The surface this nanobody covers combines strands and loops, with acidic, aromatic and histidine side chains. It belongs to a Cupin 2 conserved barrel domain-containing protein from Pseudonocardiaceae. Every structure and effect on binding here is computed, not measured.

Target: MFERHGFVFHPHASPSNGGSTQIALWTVEVPADAESERHQVDKEEVFHVLEGSVTINDVAAGAGDTVVVPPHLEFQLVGGPAKVLVATSVGITGLVGDQRITPPWAV

Starting nanobody: QVQLVESGGGLVQSGDSLRLSCTASGRISDFYAMGWYRQAPGKRRELVADIRRNGGTNYADSVKGRFTISRDNTKDTVYLQMNSLKPEDTAVYYCNAFGGKGFSDYWGKGTQVTVSS

Numbering runs sequentially along each chain, not by an antibody scheme. Replacements are always in the binder, and each candidate is compared with the parent sequence, the best design so far.

What does F98->M do in CDR3, where the phenylalanine rests against target R4, H5, F7, F9 and W105?

Result: Computed binding goes down, and the candidate cannot be placed reliably. A flexible methionine probably fills this patch less well than a flat ring.

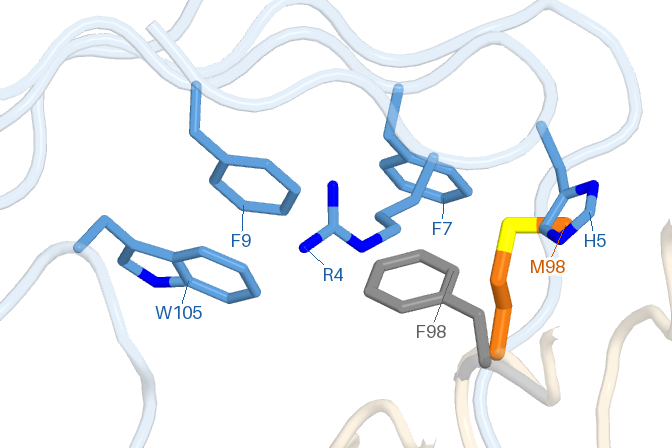
F98->M overlaid on the parent pose, with the old side chain gray, the new one orange and target R4, H5, F7, F9 and W105 blue. Only one of the repeated predictions is pictured each time, with dashes for its possible hydrogen bonds; the text follows the consensus of the predictions, so the two can differ.

In CDR1, G35 only grazes target H5. How does G35->N fare?

Result: It comes out behind in the prediction, with no dependable pose. There may be little room for a side chain here.

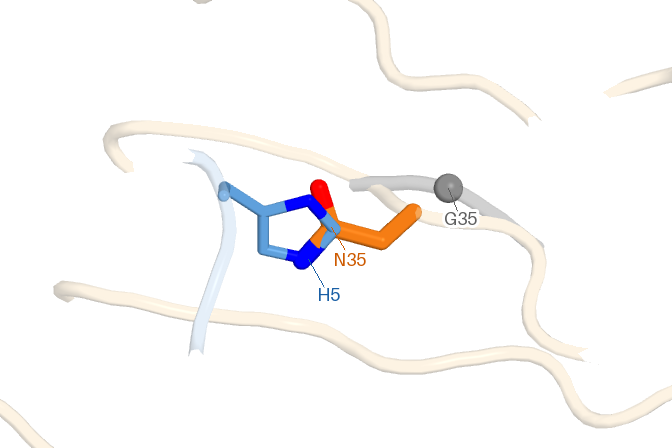
G35->N overlaid on the parent pose beside target H5.

Nearby, binder A33 lies against target H5. What follows from A33->M?

Result: The replacement is expected to reduce affinity. Its geometry is uncertain, but the longer side chain could crowd the histidine.

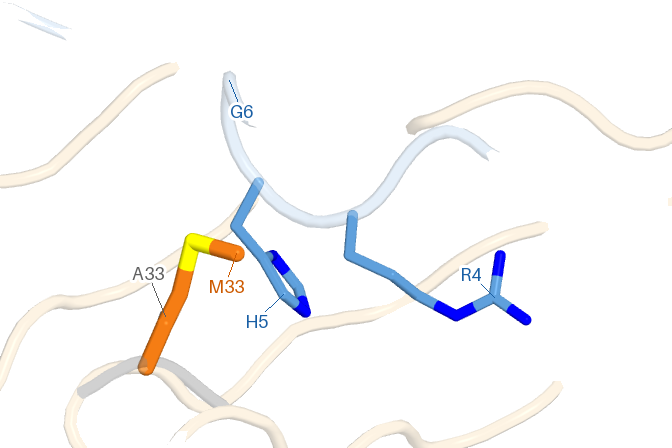
A33->M overlaid on the parent pose with target R4, H5 and G6.

What about R52->H + K101->V + D105->I? In CDR2, R52 hydrogen-bonds to the target's H5 backbone and forms a salt bridge with its D33. In CDR3, K101 touches target E37 and V96, while D105 pairs with target R4.

Result: This candidate is inferior by the score and lacks a trustworthy pose. Removing two salt bridges may contribute, though the three effects cannot be separated.

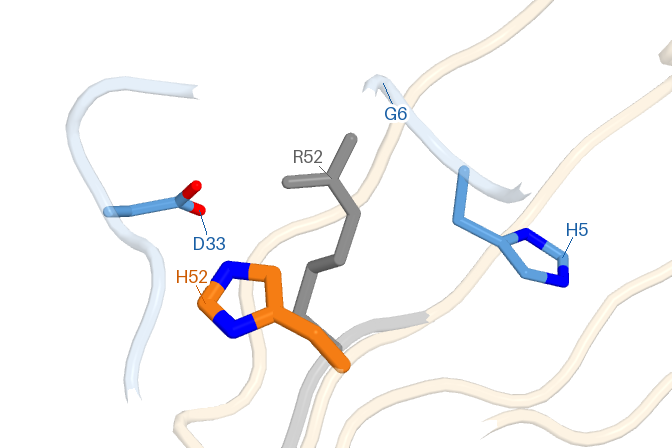
R52->H overlaid on the parent pose with target H5, G6 and D33.

N54 in CDR2 makes only glancing contact with target D33. What is the effect of N54->Y?

Result: It is predicted to be harmful. No reliable pose emerges, and the slight original contact does not explain the loss.

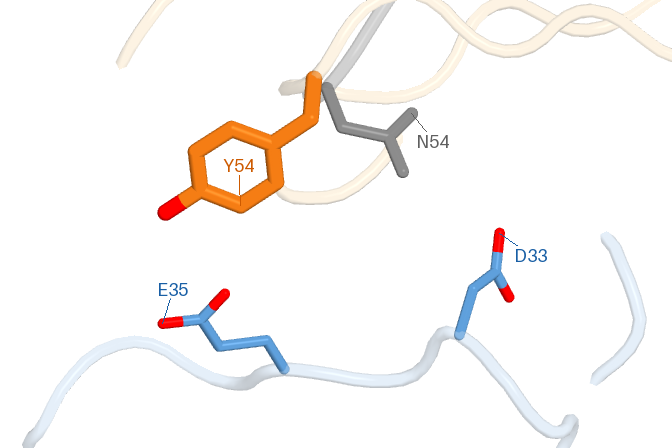
N54->Y overlaid on the parent pose near target D33 and E35.

How does R52->H + Y106->N compare, given that R52 engages target H5 and D33, and Y106 in CDR3 hydrogen-bonds to target Q99?

Result: Computed binding falls, leaving the placement uncertain. Both new side chains are shorter and may not reach the old partners.

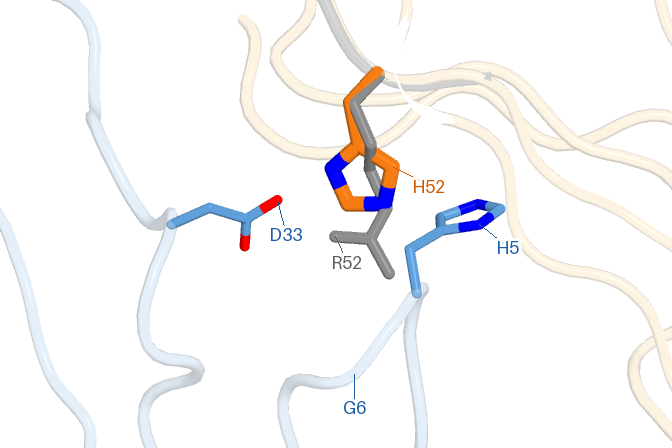
R52->H superimposed on the parent pose beside target H5, G6 and D33.

Y32 in CDR1 contacts target F7, D33 and A34, with a hydrogen bond to D33. G102 in CDR3 brushes target H39, G94 and I101. What happens with Y32->P + G102->R?

Result: The pair comes out behind in the prediction, without a convincing pose. Proline might distort CDR1, or arginine might be too bulky for the glycine's place.

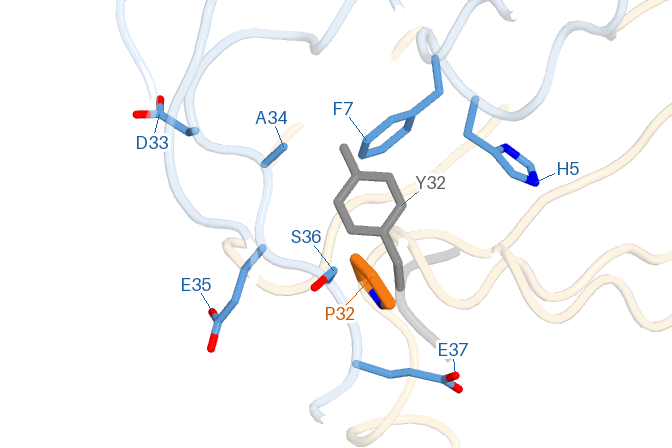
Y32->P with target H5, F7, D33, A34, E35, S36 and E37.

D30 in CDR1 sits near target E37, also negatively charged. R53 in CDR2 forms a salt bridge with that glutamate and hydrogen-bonds to the target's E35 backbone. What does D30->R + R53->K do?

Result: Computed binding goes up sharply, and this becomes the parent sequence. R30 now pairs with target E37, while K53 lies against target E35. Binder G99 gains a backbone-to-backbone hydrogen bond with target E37, and binder Y32 gains one to the target's H5 backbone. Binder Y37 loses its bond to the target's E3 backbone, and K101 leaves target V96. Turning repulsion into attraction plausibly drives the gain, although neither replacement is tested alone.

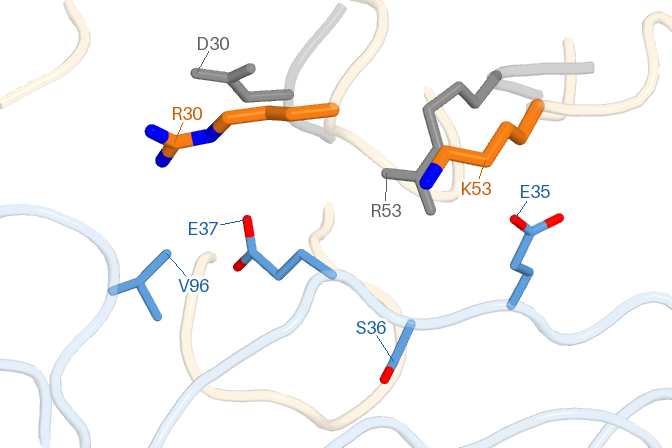
D30->R + R53->K with target E35, S36, E37 and V96.

Binder R52 still bonds to the target's H5 backbone and pairs with its D33. How does R52->E fare?

Result: It is far inferior by the score, with no credible placement. Glutamate cannot donate arginine's hydrogen bond and probably repels target D33.

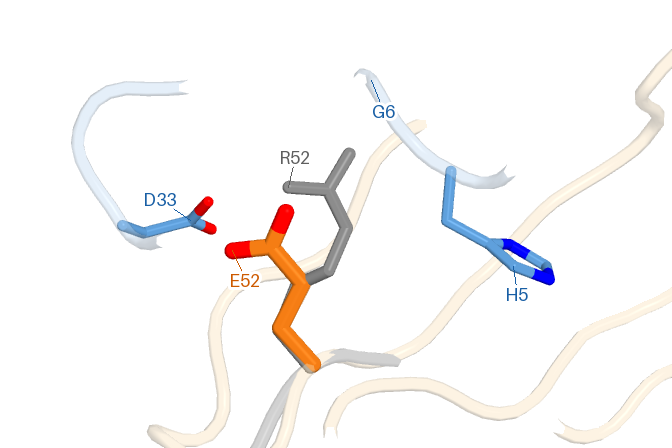
R52->E overlaid on the parent pose with target H5, G6 and D33.

In the current parent sequence, K101 touches target H39, F47 and F75, hydrogen-bonding to H39 and forming a salt bridge with target E45. What follows from K101->L?

Result: The replacement is expected to enhance affinity and is carried forward. L101 nestles against target F47 and L77, while binder F98 gains contact with target F2, and binder F103 with target W105. Binder Y32 and R52 lose their links to target D33. This largely hydrophobic pocket seems to suit leucine better than a charge, which is costly to strip of water even when paired.

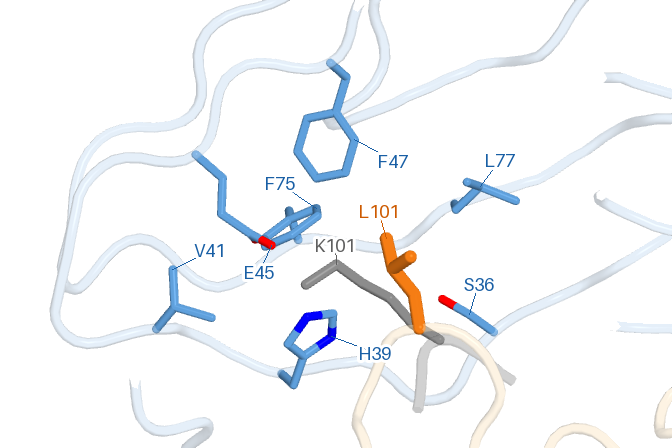
K101->L with target S36, H39, V41, E45, F47, F75 and L77.

Binder F98 now meets target F2, R4, H5, F7 and F9. What does F98->I do?

Result: Computed binding drops steeply, and the pose is unreliable. As with methionine, hydrophobicity alone appears to be no substitute for the aromatic ring.

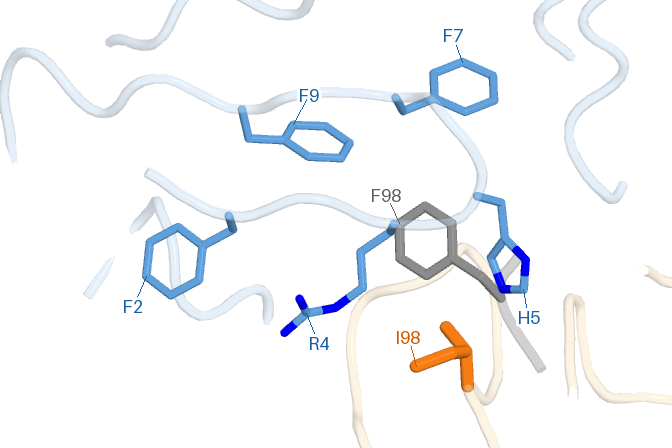
F98->I with target F2, R4, H5, F7 and F9.

How does L101->F compare, where the leucine contacts target F47 and L77?

Result: It comes out behind in the prediction. F101 keeps both partners and adds target H39 and F75, while binder F103 trades target W105 for H39. The larger ring may displace its neighbor, so extra contacts need not mean a better fit.

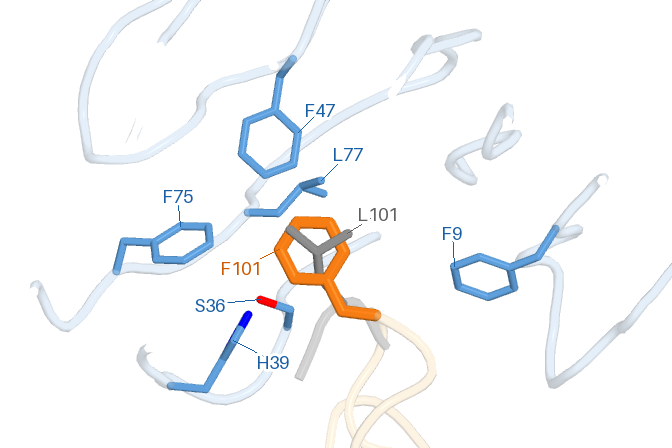
L101->F with target F9, S36, H39, F47, F75 and L77.

Binder G35 still skims target H5. What is the effect of G35->S?

Result: It is predicted to be very harmful. S35 hydrogen-bonds to target H5, but binder Y37 and R52 lose their bonds to that residue's backbone, and Y37 no longer packs against it. Even a small side chain seems to unseat the histidine, consistent with the asparagine result.

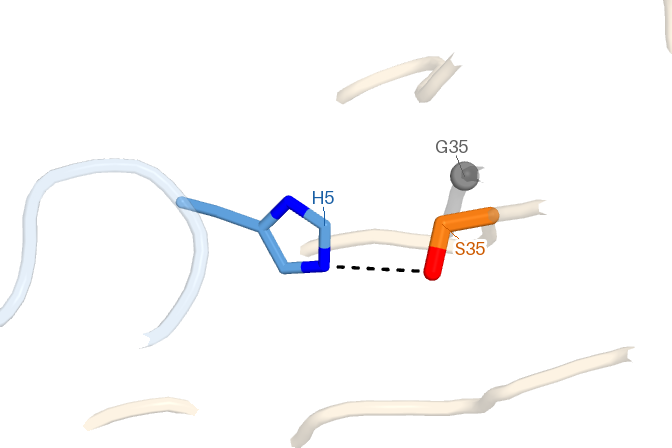
G35->S beside target H5.

What about G35->S + G102->N, where G35 lightly touches target H5 and G102 brushes target E37, H39, V96 and I101?

Result: The candidate falls far behind in the prediction. N102 hydrogen-bonds to target E37 and rests on H39, while S35 makes little contact with target H5. Binder Y37 and R52 lose the same contacts as with serine alone, suggesting that serine again causes the trouble.

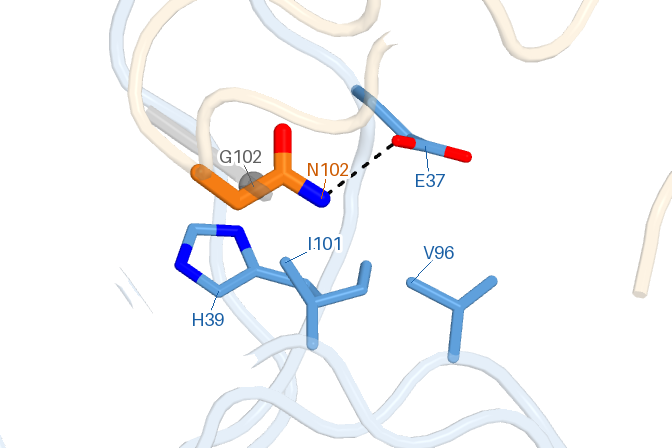
G102->N with target E37, H39, V96 and I101.

Binder Y32 bonds to the target's H5 backbone and contacts its H5, F7, A34 and E35. In CDR3, F103 lies against target V41, G94, I101, P103 and W105, and Y106 bonds to target Q99. How does Y32->S + F103->Y + Y106->E fare?

Result: It is superior by the score and becomes the parent sequence. S32 bonds to the target's E35 backbone and touches its S36. Y103 keeps the ring's contacts and adds a hydrogen bond to target E45, while E106 retains the bond to target Q99. Binder K53 gains a salt bridge with target E35, and the S104 backbone bonds to target E37. The added polar contacts may explain the gain, but no single replacement can be credited.

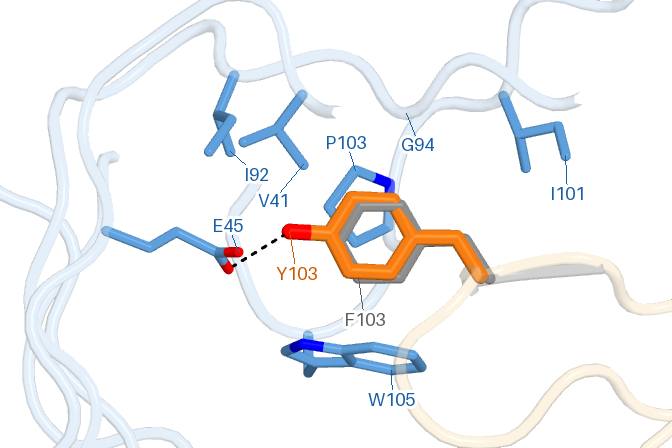
F103->Y with target V41, E45, I92, G94, I101, P103 and W105.

With F98 against target F2, R4, H5, F7 and F9, and E106 bonded to target Q99, what does F98->Q + E106->H do?

Result: It is expected to reduce affinity greatly, and no dependable pose emerges. Losing the ring is the likely cause, given the other replacements of F98, though H106 may contribute.

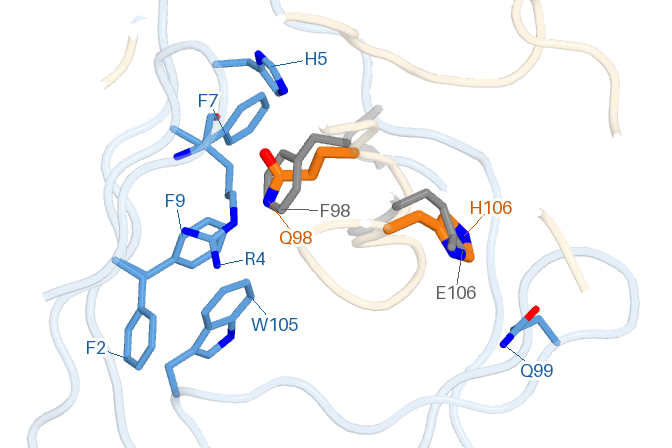
F98->Q + E106->H with target F2, R4, H5, F7, F9, Q99 and W105.

The best design carries D30->R + Y32->S + R53->K + K101->L + F103->Y + Y106->E. It comes out far ahead of the start in the prediction, with a confidently modelled interface.

Final nanobody: QVQLVESGGGLVQSGDSLRLSCTASGRISRFSAMGWYRQAPGKRRELVADIRKNGGTNYADSVKGRFTISRDNTKDTVYLQMNSLKPEDTAVYYCNAFGGLGYSDEWGKGTQVTVSS

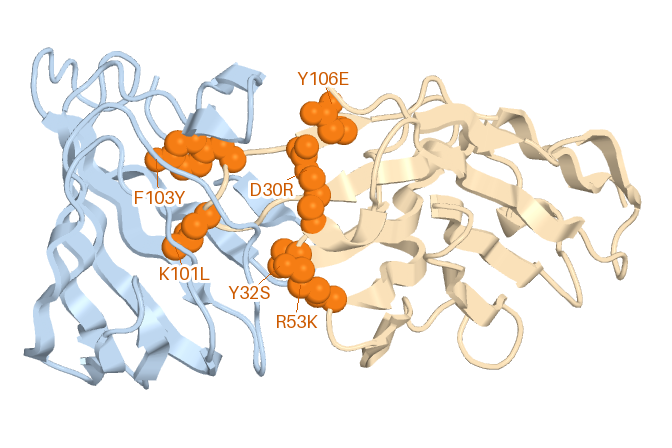
The final complex, with the target pale blue, the binder pale orange and side chains that differ from the start as orange spheres.

The predictions favor a binder that fits closely around target H5, with small residues at A33 and G35, hydrogen bonds from Y37, D50, R52 and N96, and an aromatic F98 against the target's phenylalanines. In CDR3, they prefer leucine at 101 to lysine or phenylalanine beside target F47 and L77. They also favor the combination that includes S32 and Y103, whose ring covers a hydrophobic patch while its hydroxyl reaches target E45. Facing target E37 and E35, the preferred design has positive side chains at binder positions 30 and 53.

The changes to avoid, by these predictions, are enlarging binder residues 33 or 35, removing the ring at 98, putting tyrosine at 54, and placing an acid at 52 or, probably, 30.